Nanobody recognition of a bacterial thioredoxin-like [2Fe-2S] ferredoxin

A phenylalanine beside a cysteine is the landmark of this site, with a glycine and a threonine just before it on a strand and a helix close by. It belongs to a thioredoxin-like [2Fe-2S] ferredoxin from bacteria, a small protein that may be one domain of a longer chain. The binder was a nanobody of 124 residues. Structures and verdicts alike came from a prediction model's view of the interface; nothing here was measured in a lab.

Target sequence: MVTIAICVGSSCHLKGAYDIIHQCEETISKLGLRDQVELKGTFCLGKCSQEGVTIVIDDEIETGVTPDNFQRIFKEKVMVKVKED

Starting design: QVQLQESGGGLVQAGGSLRLSCTVSGRTSIYPVSGWFRQAAGKGREFVAAMNTENGNTYHTDSVKGRFTISKDSAKNTMYLQMNSLKPEDTAVYYCAHGISADYVEDERMYLNWGQGTQVTVSS

Numbering runs straight along each chain. The landmark is the target's F43, and in the starting model the binder's Y104, D107, R109 and M110, all in CDR3, lay against it. M110 also reached the target's V8, G41 and T42. Further along the loop, L112 sat against the target's helix at Y18, I21 and H22, while I100 covered I21, L39 and K40. From CDR1, R27 formed a salt bridge with the target's E25, I30 lay on E25 and R34, and Y31 met I21 and H22. Each variant below was built on the best design so far, which at the outset was this one.

The first variant carried I100F and Y104F, both in CDR3. I100 had rested on the target's I21, L39 and K40, and Y104 on its F43. Mutant I100F, Y104F: the predicted target binding diminished. Neither new ring was placed reliably, and the starting design was kept. Phenylalanine is bulkier than isoleucine, which may have suited position 100 poorly, but the pair was not separated.

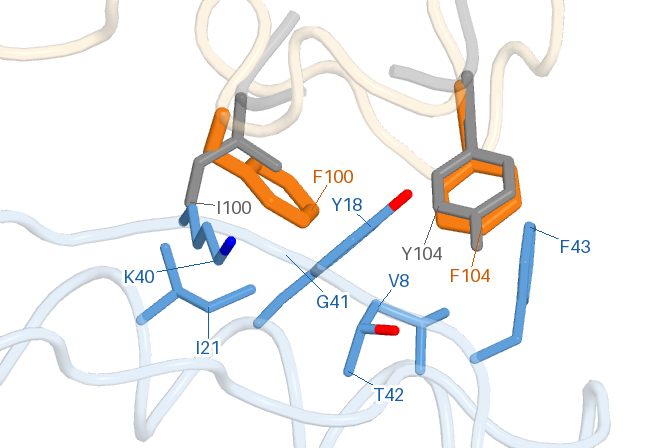
I100F and Y104F near the target's I21, K40 and F43, with old side chains gray, new ones orange and target residues blue. Dashes in these pictures mark polar contacts in a single prediction; the description keeps to bonds found in a majority of the models.

Next came R109F with L112E. R109 had made a backbone H-bond to the target's Y18 and touched F43, while L112 had filled the space by Y18, I21 and H22. Here's my read on R109F and L112E: probably a large loss in affinity, as modelled. The model gave no trustworthy position for either side chain, and the starting design stayed. A charged glutamate probably sat badly beside the greasy I21.

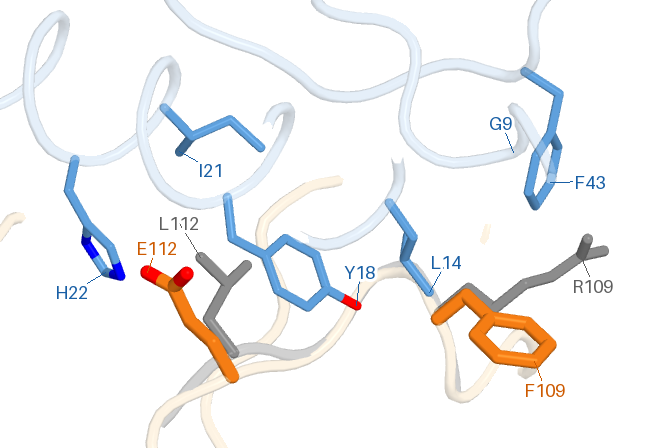
R109F and L112E near the target's Y18, I21, H22 and F43, laid onto the earlier design's pose.

The third variant paired S101N with D103W. Both old residues were at the fringe of CDR3's contact: S101 grazed the target's G41 and D103 its K40. Here was the call for S101N and D103W: predicted binding was far down. Neither replacement settled into a dependable contact, so nothing was carried forward. Tryptophan is far larger than aspartate and may have crowded the loop.

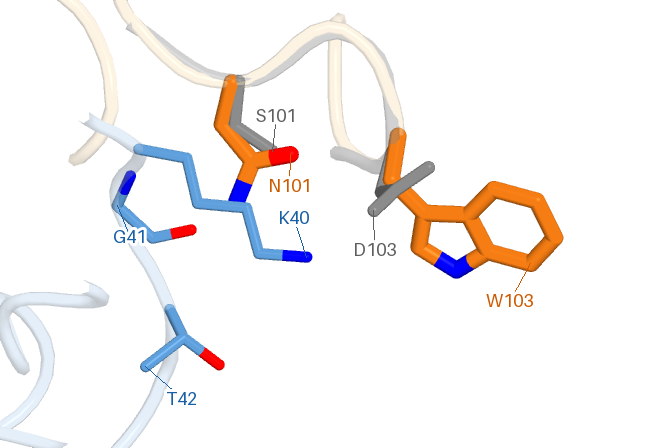
S101N and D103W near the target's K40, G41 and T42, laid onto the earlier design's pose.

S101Q and Y104R were then tried on the same starting design. S101 had only brushed the target's G41, while Y104 had lain against F43. So here's the deal with the S101Q, Y104R variant: it was predicted to bind the target worse. The modelled contacts of both new residues were too uncertain to read, and the best design so far did not change. They do not explain the loss or say which mutation caused it.

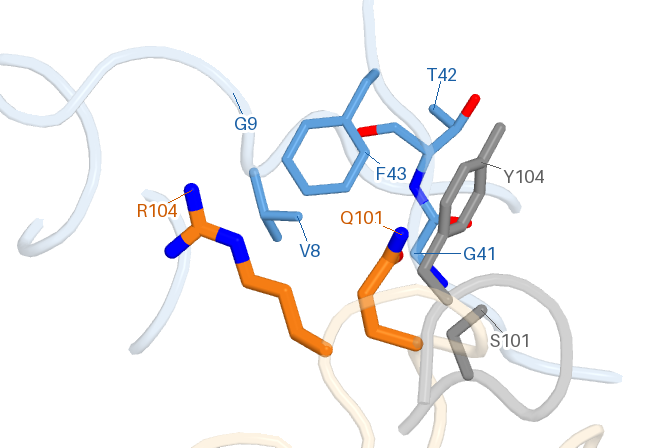
S101Q and Y104R near the target's G41, T42 and F43.

D107I and Y111N came next, further along CDR3. D107 had touched the target's F43, and Y111 had made slight contact with Y18. Re: D107I and Y111N on this binder, the model expected it to hold the target much more loosely. The starting design remained the base. No firm contact was assigned to either new residue. Since isoleucine should be at ease beside phenylalanine, the contacts leave this result unexplained.

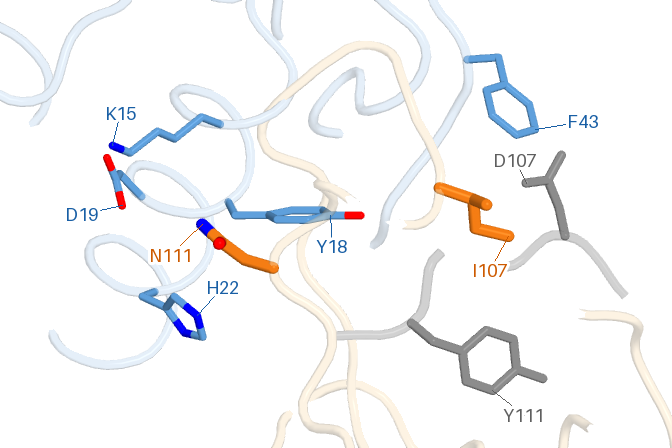
D107I and Y111N near the target's Y18, H22 and F43, laid onto the earlier design's pose.

The sixth variant combined S101T with L112S. S101 was the residue grazing the target's G41; L112 was the one set against Y18, I21 and H22. Mutant S101T, L112S: the target binding was predicted to be diminished. Both new side chains were left without a clear placement, and the starting design held. Serine is small and polar, so it probably filled the space by I21 less well than leucine.

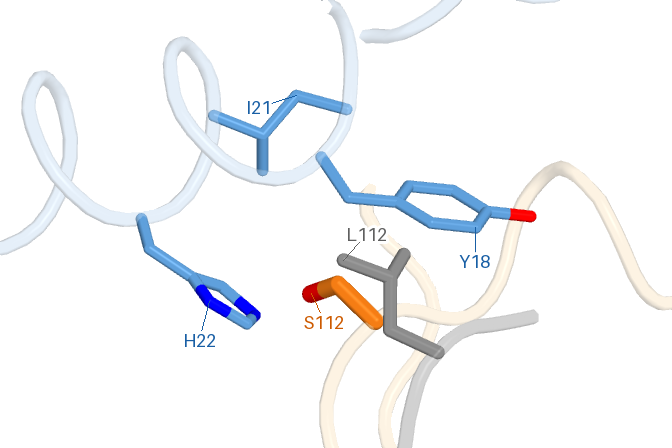
L112S near the target's Y18, I21 and H22.

Two leucines followed, Y104L and M110L. Y104 had covered the target's F43, and M110 had spanned V8, G41, T42 and F43. Here's my read on Y104L and M110L: probably a loss in affinity, going by the model. The best design so far was unchanged. Neither leucine's contacts could be read with confidence. Both mutations kept a greasy side chain, so loss of greasiness alone cannot be the reason.

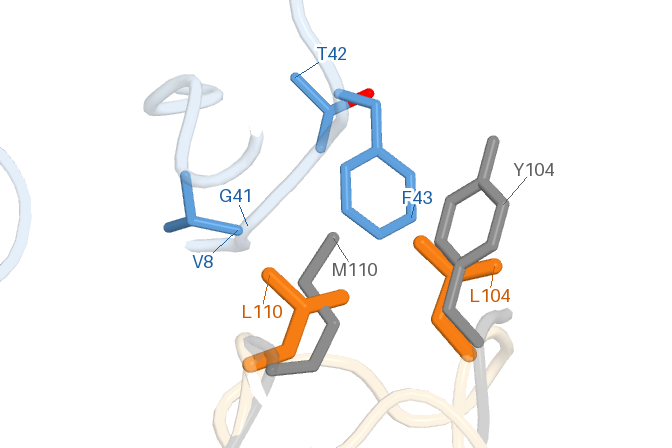
M110L and Y104L near the target's V8, G41, T42 and F43, laid onto the earlier design's pose.

I100Y was then joined with E108A. I100 had rested on the target's I21, L39 and K40, and E108 had made only marginal contact with Y18. Here was the call for I100Y and E108A: predicted binding was far down. The new residues had no reliable pose, and neither was kept. Tyrosine is larger and more polar than isoleucine, a likely poor match for I21 and L39, though E108A may have contributed.

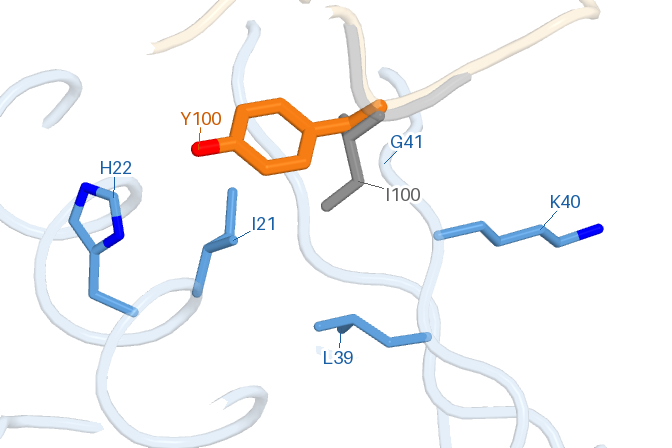
I100Y near the target's I21, L39, K40 and G41, laid onto the earlier design's pose.

Y104D and M110I changed two residues that both met the target's F43, M110 also touching V8, G41 and T42. So here's the deal with the Y104D, M110I variant: it was predicted to bind the target far worse. It was set aside, with the placement of both side chains unresolved. An aspartate brings charge to a spot facing an aromatic ring, which probably did not help.

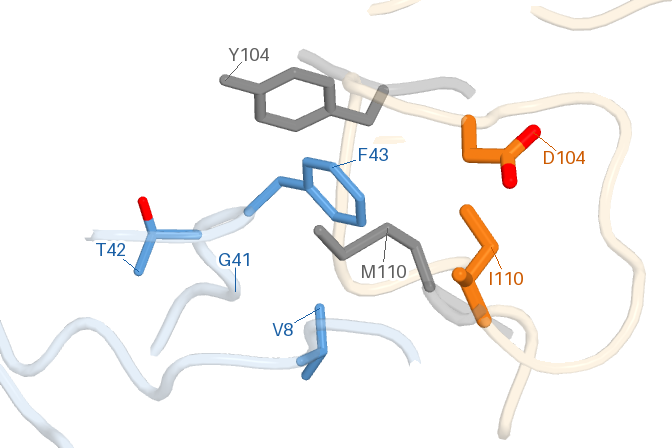
M110I and Y104D near the target's V8, G41, T42 and F43.

S101D and M110L were made next, again on the starting design. S101 had brushed the target's G41, and M110 had covered V8, G41, T42 and F43. Re: S101D and M110L on this binder, the model expected a much looser hold on the target. The starting design stayed in place. Neither new residue showed a dependable contact, and the contacts offer no clear cause.

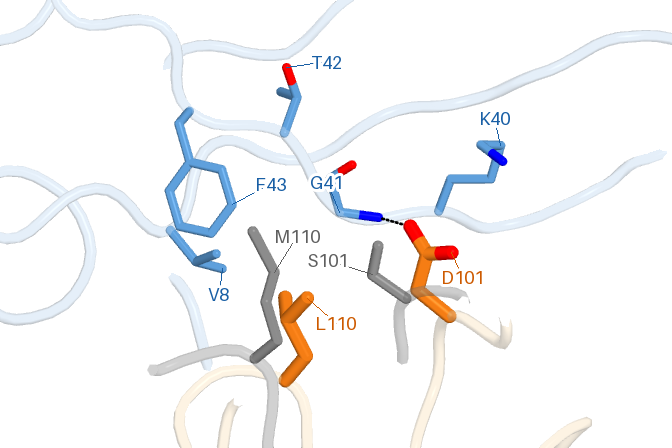
M110L and S101D near the target's V8, K40, G41 and F43.

The next variant held Y111K and L112N, neighbors in CDR3. Y111 had grazed the target's Y18, and L112 had been set against Y18, I21 and H22. Mutant Y111K, L112N: the predicted target binding was greatly diminished. The model was unsure where either side chain went, and both were dropped. Asparagine is polar where leucine was greasy, a probable handicap beside I21.

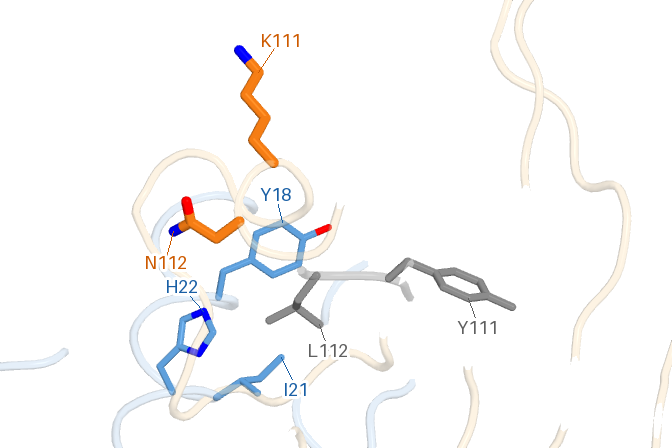
L112N and Y111K near the target's Y18, I21 and H22, laid onto the earlier design's pose.

Y104H was combined with L112F. Y104 had met the target's F43, and L112 its Y18, I21 and H22. Here's my read on Y104H and L112F: probably a large loss in affinity, by the model's estimate. The best design so far remained the starting one. Neither ring had a convincing position. F112 stayed greasy but was bulkier than leucine, so size may have been the difficulty there.

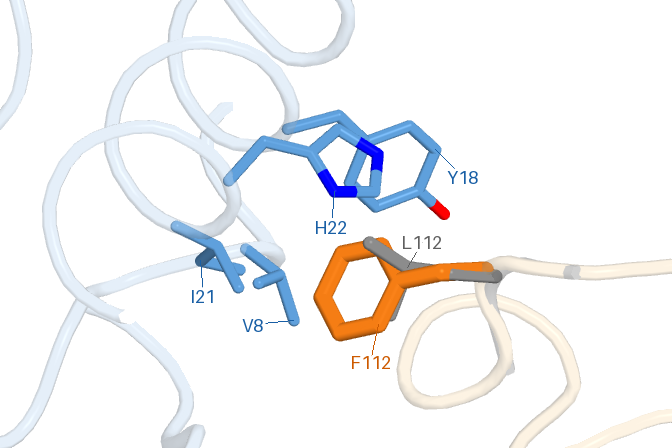
L112F near the target's Y18, I21 and H22, laid onto the earlier design's pose.

S101T returned, this time with R109T. S101 had touched the target's G41 lightly; R109 had made the backbone H-bond to Y18 and lain on F43. Here was the call for S101T and R109T: predicted binding was far down. No secure contacts were seen for the new residues, and the base was unchanged. Threonine is shorter than arginine and uncharged, so it probably covered F43 less well.

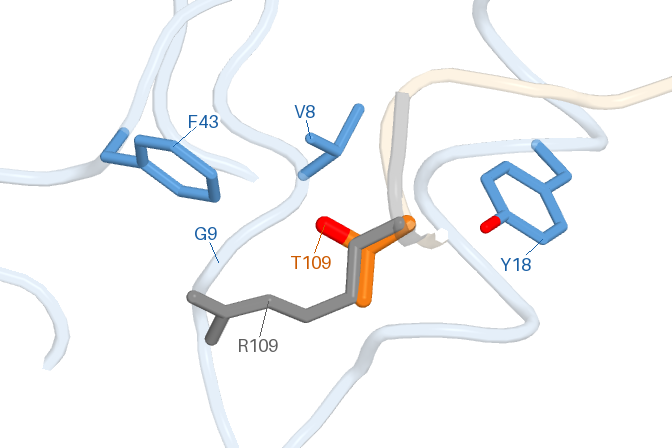
R109T near the target's V8, Y18 and F43, laid onto the earlier design's pose.

Y104R also came back, now beside L112Q. The old Y104 had rested on the target's F43, and L112 on Y18, I21 and H22. So here's the deal with the Y104R, L112Q variant: it was predicted to bind the target far worse. Neither mutation was kept, and neither had a readable pose. Glutamine's polar end was probably unwelcome beside I21.

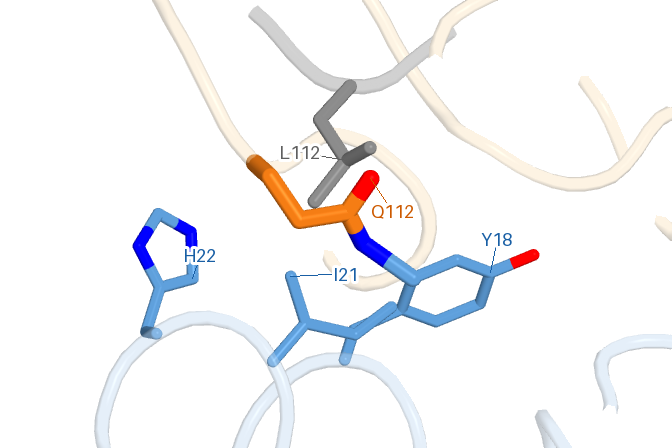
L112Q near the target's Y18, I21 and H22.

E108L and R109Q altered adjacent residues. E108 had barely met the target's Y18, whereas R109 had made its backbone H-bond to Y18 and touched F43. Re: E108L and R109Q on this binder, the model expected it to hold the target much more loosely. The starting design stayed. The new contacts were again unresolved, and they do not show which change mattered.

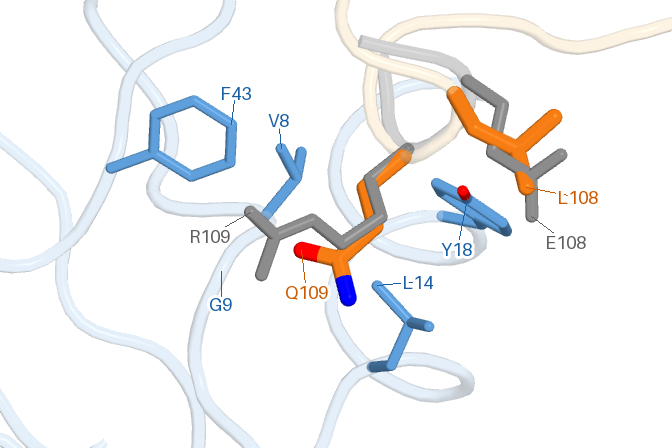
R109Q and E108L near the target's Y18 and F43, laid onto the earlier design's pose.

I100L and Y104G were tried together. I100 had lain on the target's I21, L39 and K40, and Y104 on F43. Mutant I100L, Y104G: the predicted target binding was greatly enhanced, and both mutations were carried forward in a new best design so far. L100 rested on the target's I21 and G41 and gained a backbone-to-backbone H-bond with G41. G104 had no steady contact, while the binder's unchanged N113 gained an H-bond to H22. The new H-bonds probably outweighed the lost contact with F43, but the two mutations were not tested apart.

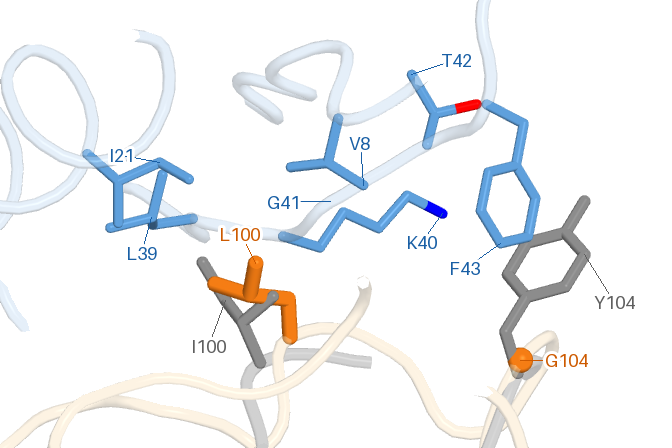
I100L and Y104G near the target's I21, L39, G41 and F43.

From that design came G104F and L112I. G104 had touched nothing steadily, and L112 still sat against the target's Y18, I21 and H22. Here's my read on G104F and L112I: probably a gain in affinity, according to the model, and both were kept. F104 now lay on the target's F43, and I112 held the same three neighbors as L112. R27 added an H-bond to S29, while L100 lost its side-chain contact with G41. Restored aromatic contact probably helped, though L112I came with it.

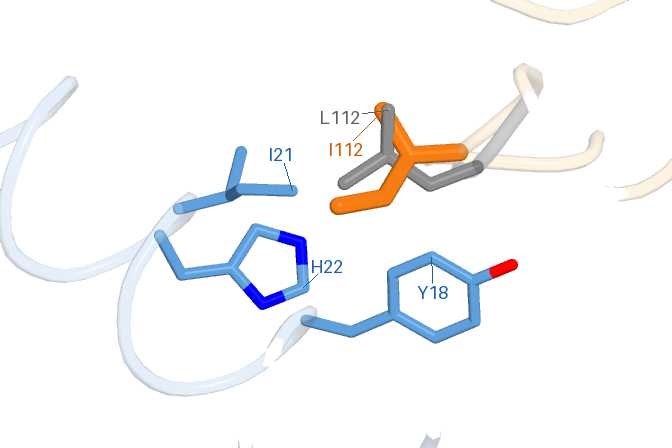
L112I near the target's Y18, I21 and H22.

That last variant was the overall best, predicted to bind far better than the starting design. It differed by I100L, Y104F and L112I, and its modelled interface was moderately confident.

Final design: QVQLQESGGGLVQAGGSLRLSCTVSGRTSIYPVSGWFRQAAGKGREFVAAMNTENGNTYHTDSVKGRFTISKDSAKNTMYLQMNSLKPEDTAVYYCAHGLSADFVEDERMYINWGQGTQVTVSS

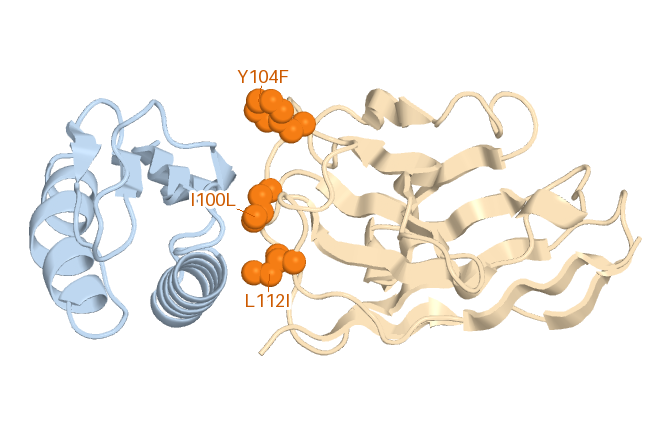
The whole final complex, target pale blue and binder pale orange, with the changed side chains as orange spheres.

What the predictions favored for this target was a greasy CDR3 surface framed by a few polar contacts. Position 100 wanted leucine, against the target's I21 and H-bonded through its backbone to G41; the larger phenylalanine and tyrosine appeared only in losing pairs. Position 104 suited phenylalanine against F43 in the final setting, yet Y104F also featured in a losing pair, so its partners mattered. Arginine, aspartate, histidine and leucine there all came with losses. Position 112 wanted a branched, greasy side chain, leucine or isoleucine, between Y18, I21 and H22; polar replacements and bulky phenylalanine are best avoided. M110 and R109 are worth keeping, since every variant that changed either was predicted to be worse, though always with a second mutation. The same caution covers S101, D103, D107, E108 and Y111. In CDR1, R27 is worth keeping for its positive charge facing E25, and I30 and Y31 for their contacts with the helix.